# Editing a minibinder against a ToxN/AbiQ toxin

The target was a ToxN/AbiQ family toxin from a type III toxin-antitoxin system of Lachnospiraceae.

Target sequence: MEIIQGYAYHIKDTYFDYVQDKYLLQNKESGHYRPTLYCIKDELTNLYWMIPISSQYEKFSSIRHKILEKGKPCKGIILGEFDSQNAAFLIQNMFPVTENYIDHIHTKNGNPVPVKRELQRVIRKNVKSFLALNKKGVKVTFTDITRLEQLMLNQH

Starting binder sequence: DEDEDELIIRLYDKKSAAIRSSDASDEEKEKLIDELKNFVYYQFGFFDQKSGFGKEILKLYLR

All structures and outcomes described here are a model's predictions, plausible but untested by experiment.

1. The first edit, D5N, replaced an aspartate in binder helix 1 that formed salt bridges with target K75 and K125. Predicted affinity stayed about level with that of the parent, the best design so far, and the edit was not kept. The asparagine hydrogen-bonded to target K75, N126 and S129, perhaps offsetting the lost charge pairs.

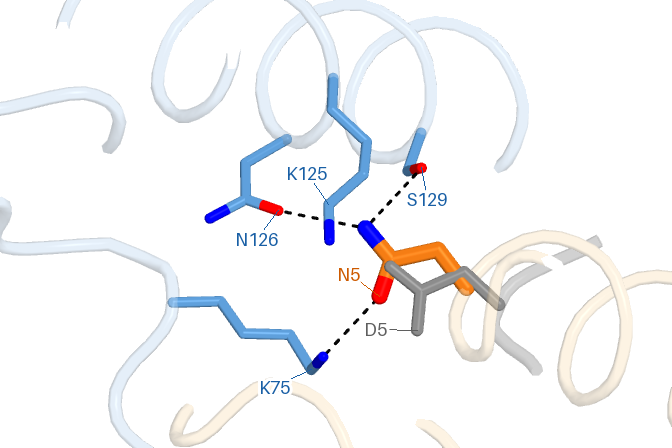
D5N beside target K75, K125, N126 and S129, with the old side chain gray, the new one orange and target residues blue. Dashes in these pictures mark polar contacts in a single prediction; the text goes by what most predictions agree on, which may be fewer bonds.

2. F53Y added a hydroxyl to a helix 3 ring that rested on target I67 and K70. The edit was predicted to be harmless but brought no gain, so the parent stood. The tyrosine lay against target K70 and K72, apparently an even trade.

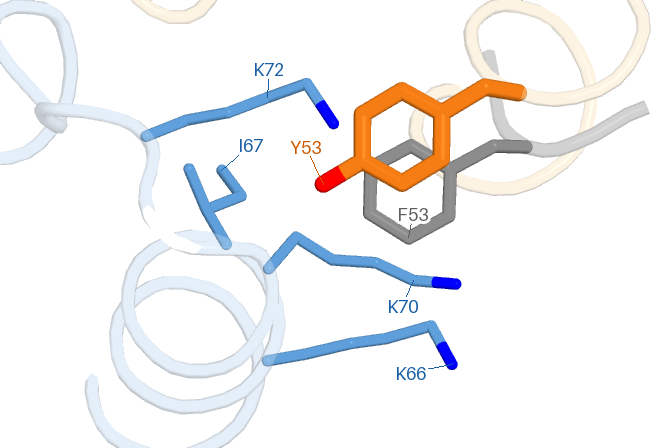
F53Y with target K66, I67, K70 and K72.

3. L60D put an acid in place of a helix 3 leucine touching target I63 and K66. By the model, binding was about as likely as before, and leucine was retained. The aspartate still reached I63 and paired with K66, which may have compensated for its smaller nonpolar surface.

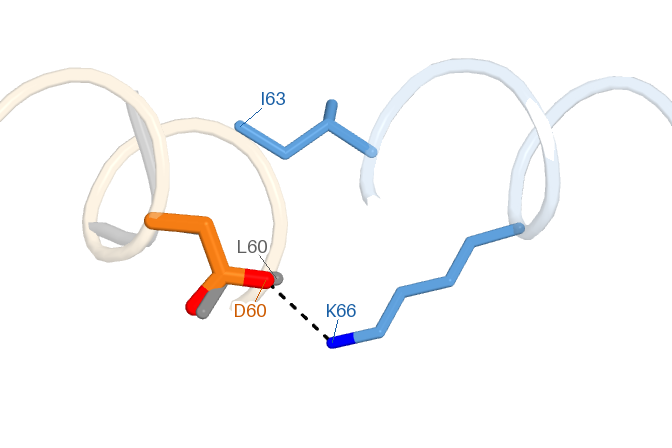
L60D beside target I63 and K66.

4. F46L changed a residue in the loop between helices 2 and 3 that contacted target Q92 and V140. Predicted affinity rose sharply, and this variant became the parent. The leucine kept both contacts and also reached target F130, while binder Y41 and Q49 gained hydrogen bonds to the target backbone at K139 and T141, respectively. A smaller, branched side chain probably let this region seat more closely.

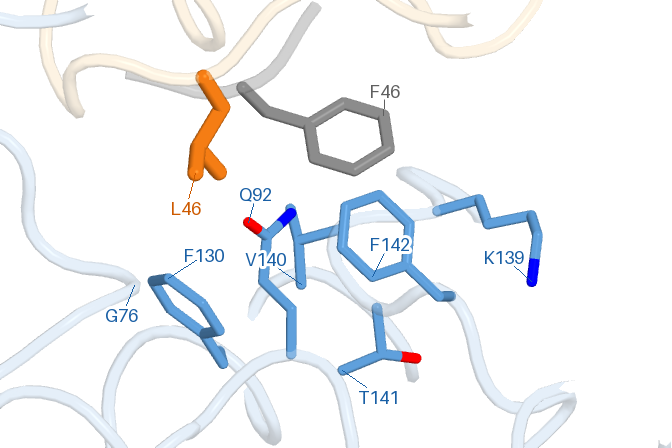
F46L among target Q92, F130, V140 and their neighbors.

5. Y61Q removed a helix 3 ring that sat among target F60, I63, I77 and F142 and hydrogen-bonded to target Q92. The edit was expected to hurt greatly and was dropped. Glutamine added a hydrogen bond to target N93 but lost both isoleucine contacts, suggesting that filling this hydrophobic pocket mattered more.

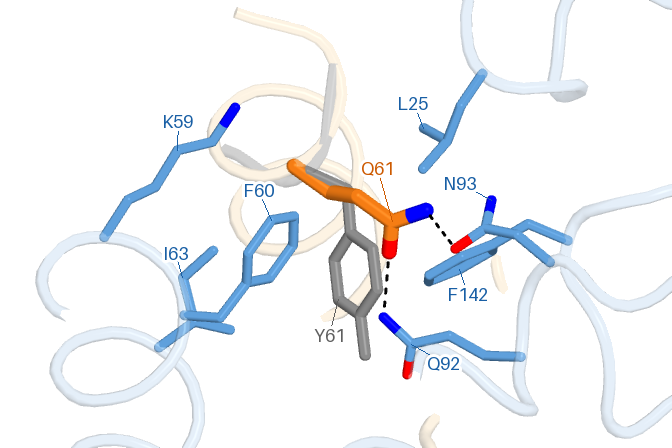
Y61Q with target F60, I63, Q92, N93 and F142.

6. D5T replaced the aspartate that lay against target K75 and paired with both it and target K125. Predicted affinity fell steeply, so the parent stayed. Threonine merely touched K75. Unlike asparagine, it seemingly gave up the salt bridges with no hydrogen bonds in return.

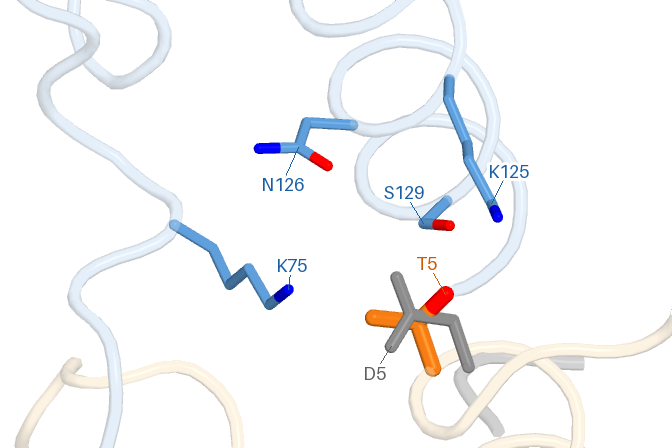
D5T near target K75, K125, N126 and S129.

7. I9D introduced a charge where a helix 1 isoleucine nestled against target S129, L133 and K136. The variant was far less likely to bind, by the model, and was discarded. It could not be placed reliably on the target, so its contacts were unknown. The cost of burying a carboxylate beside L133 was a plausible cause.

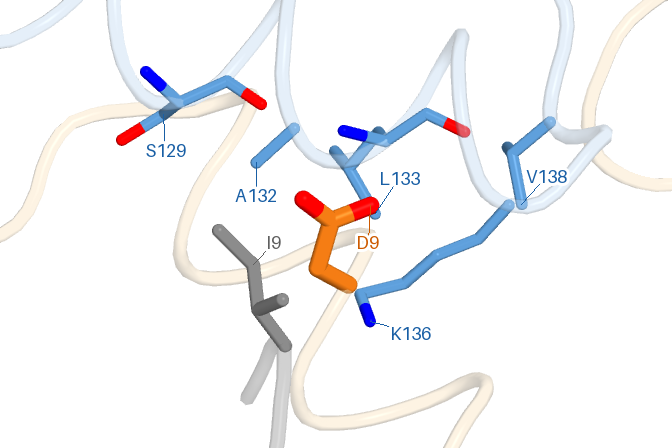
I9D laid onto the parent's pose, near target S129, L133 and K136.

8. G45R gave a long side chain to a loop glycine whose backbone hydrogen-bonded to that of target P73. This was predicted to be very harmful and was not adopted. The arginine reached target V140 and F142, but the backbone bond vanished, as did the one from binder K37 to target G137. The loop may have needed a conformation that glycine adopts more easily.

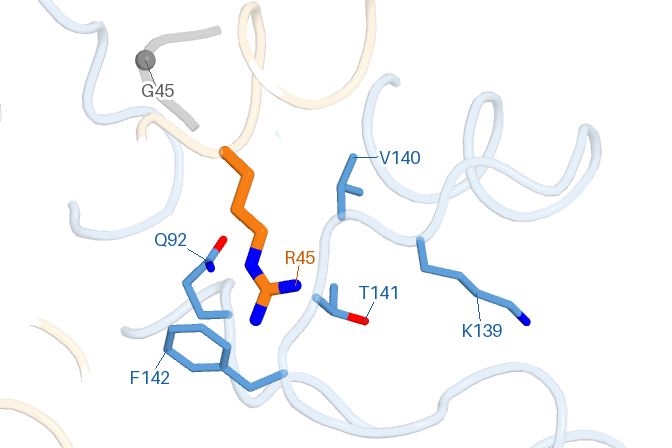
G45R near target V140 and F142, with the parent laid onto the variant's pose.

9. L60E substituted glutamate for the leucine beside target I63 and K66. Predicted affinity hardly moved, and the parent was unchanged. Glutamate preserved both contacts and added a salt bridge to K66. As with aspartate, charge pairing seemed about as useful here as hydrophobic contact.

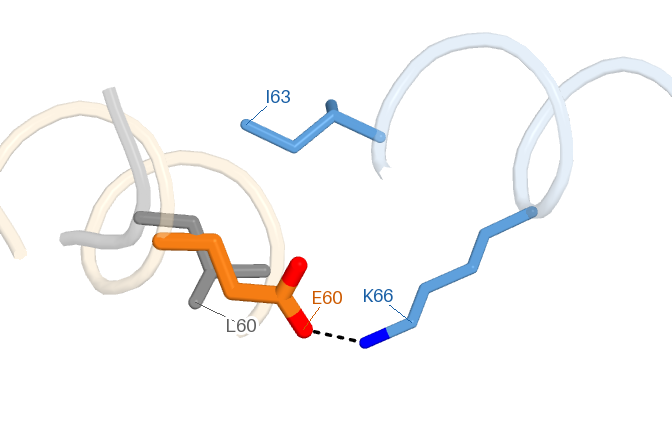
L60E with target I63 and K66.

10. I9Q exchanged the isoleucine on target S129, L133 and K136 for a neutral amide. The edit was expected to hurt badly and was rejected. Again, no trustworthy bound arrangement emerged. Since a charged and an uncharged polar residue both fared poorly, the loss of hydrophobic packing was the likely shared cause.

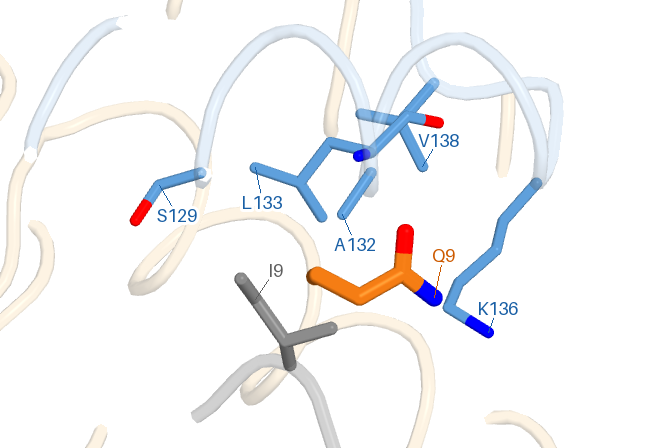
I9Q superimposed on the parent's pose, beside target S129, L133 and K136.

11. D5N was made again, now alongside F46L, replacing the aspartate paired with target K75 and K125. Predicted affinity rose, and the variant carrying both edits became the parent. The asparagine hydrogen-bonded to target K75, N126 and S129, while binder E4 took up a salt bridge with K75. The same bonds had appeared in the first variant, so they did not explain why the benefit emerged only with F46L.

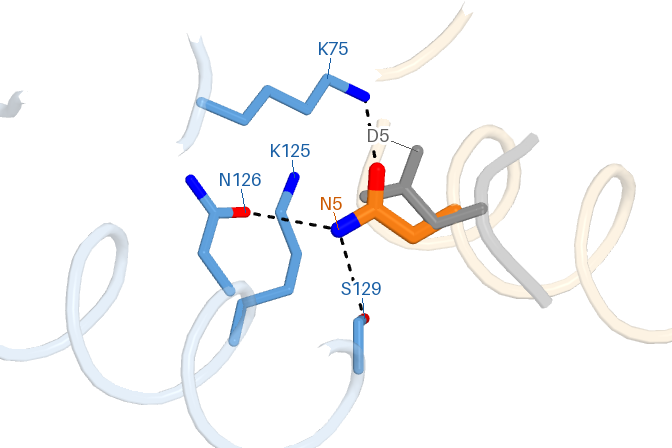
D5N in the F46L binder, with target K75, K125, N126 and S129.

12. R63Y altered the binder's last residue, whose backbone hydrogen-bonded to target K59. The edit was predicted to be neutral and was left out. Tyrosine only grazed K59, which suggested that this terminal contact contributed little.

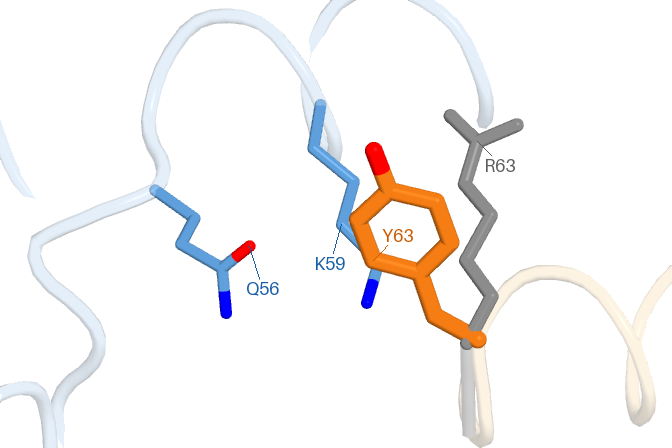
R63Y near target Q56 and K59.

13. F44Y added a hydroxyl to a helix 2 ring surrounded by target K75, S129, F130 and L133. By the model, binding became much less likely, and phenylalanine stayed. Tyrosine kept every contact and gained a hydrogen bond to S129, so the contacts alone gave no explanation. Possibly that bond did not repay the cost of stripping water from the hydroxyl.

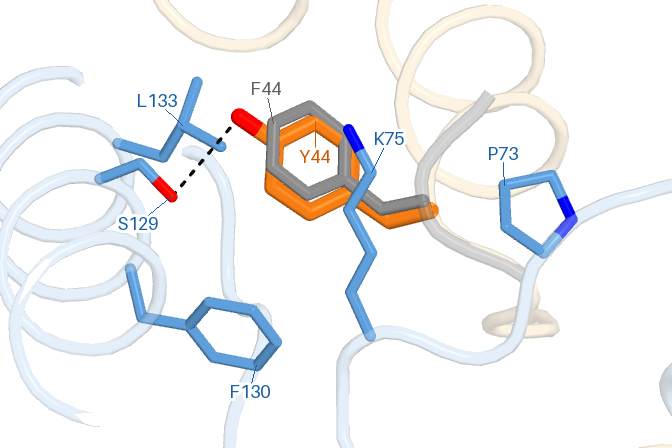
F44Y among target K75, S129, F130 and L133.

14. Q43Y enlarged a helix 2 residue that lightly brushed target K72 and K75. Predicted affinity fell, and the edit was set aside. The tyrosine lay on target P73 and K75 and hydrogen-bonded to the latter. However, binder E4 lost its salt bridge, and binder K37 and Y41 lost their bonds to the target backbone, which probably outweighed the gains.

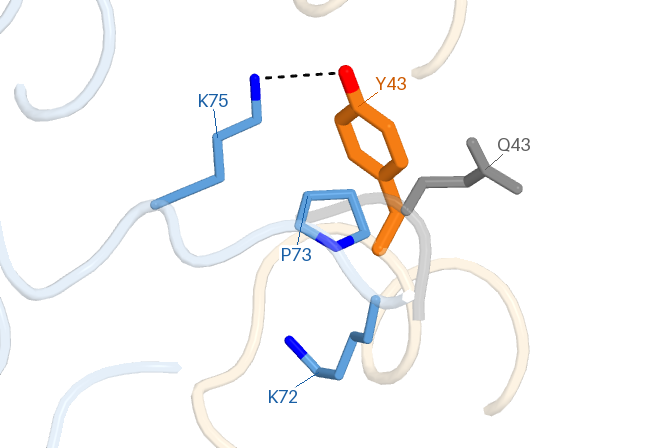
Q43Y beside target K72, P73 and K75.

15. Y42W placed a larger ring where a helix 2 tyrosine leaned on target K72. It was predicted to be strongly harmful, so the parent stood. Tryptophan still touched K72, while binder I57 lost contact with target I67. Such modest changes did not account for so large an effect.

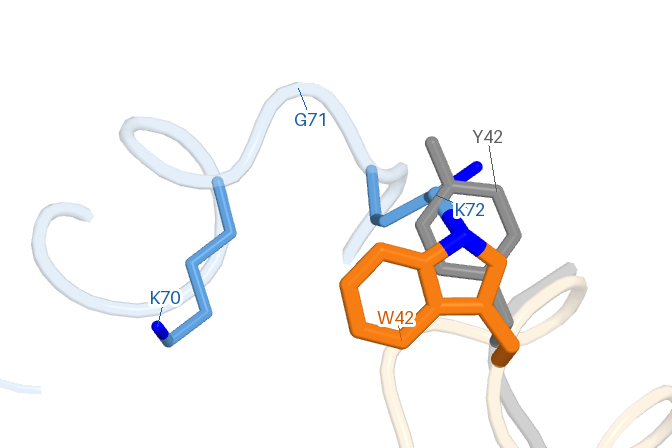
Y42W with target K70, G71 and K72.

16. Q49F replaced the loop glutamine that touched target F142 and hydrogen-bonded to the backbone of target T141. A large fall in predicted affinity ruled the edit out. The ring contacted target K139, T141 and F142 but could not make that bond, and binder Y41 also lost its bond to K139. Extra packing was apparently a poor substitute for these polar links.

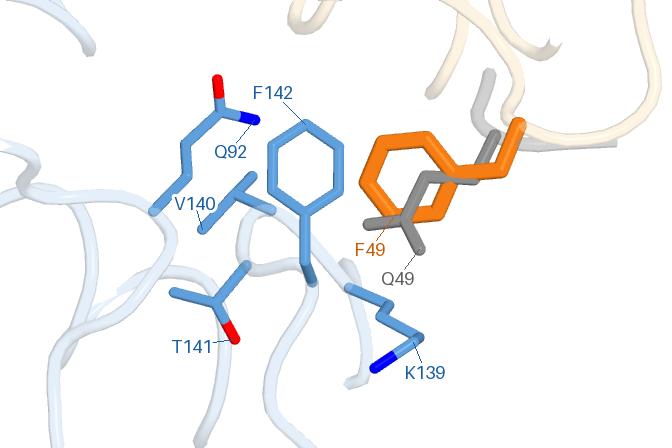
Q49F near target K139, T141 and F142.

17. E56Y changed a helix 3 glutamate that lay along target K66 and formed a salt bridge with it. The edit was expected to hurt and was not carried forward. Tyrosine kept the packing alone, implying that the charge had been useful.

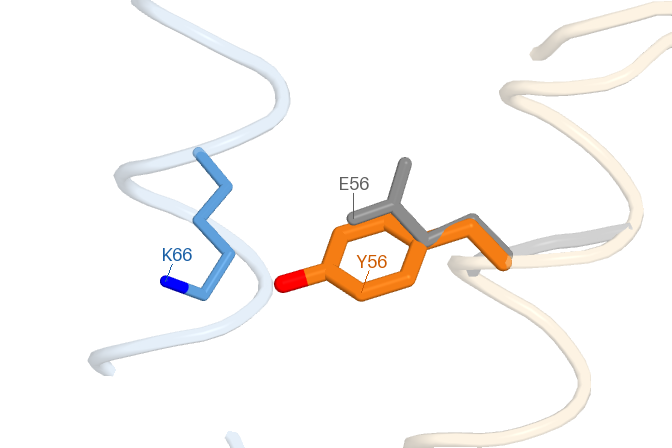
E56Y beside target K66.

18. L62F enlarged a leucine at the end of helix 3 that touched target Y23. The variant was less likely to bind, by the model, and the parent remained. Phenylalanine additionally reached target L25 and F142, but binder L46 lost target F130, and binder Y41 and Q49 lost their bonds to the target backbone. The bulk may have undone the closer fit that came with F46L.

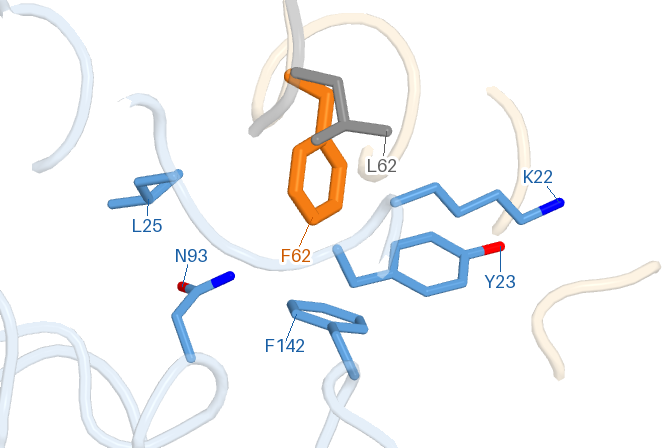
L62F with target Y23, L25 and F142.

The best design overall was variant 11, carrying F46L and D5N. Its predicted affinity was far above that of the starting binder, and its interface was modelled with confidence.

Final binder sequence: DEDENELIIRLYDKKSAAIRSSDASDEEKEKLIDELKNFVYYQFGLFDQKSGFGKEILKLYLR

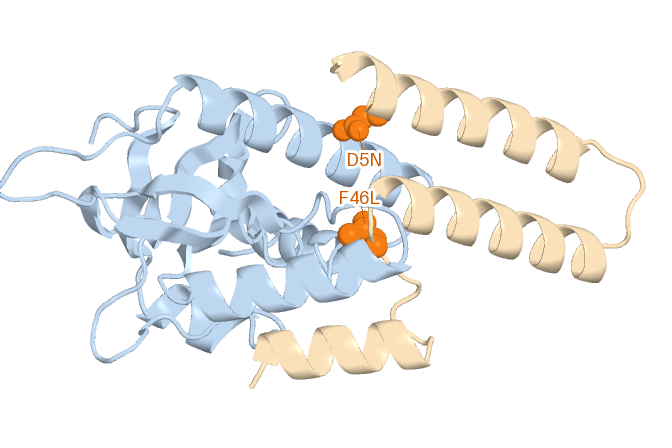
The final complex, with the target pale blue, the binder pale orange and the side chains from D5N and F46L as orange spheres.

Against this target, the predictions favored hydrophobic binder residues I9, F44 and L46 on the surface around target F130, L133 and V140, with leucine preferred to phenylalanine at position 46. They also favored the ring of binder Y61 among target F60, I63, I77 and F142. The preferred polar contacts joined binder N5 to target K75, N126 and S129, binder Q49 and probably Y41 to the target backbone, and the acidic binder E56 to target K66. Binder position 53 tolerated tyrosine, as did 63, and position 60 accepted either acid.

The predictions argued against more polar side chains at binder positions 9, 44 and 61, threonine at 5, and arginine in place of G45. They also disfavored new or larger rings at 42, 43, 49, 56 and 62, where even added contacts tended to come at the expense of existing hydrogen bonds or salt bridges.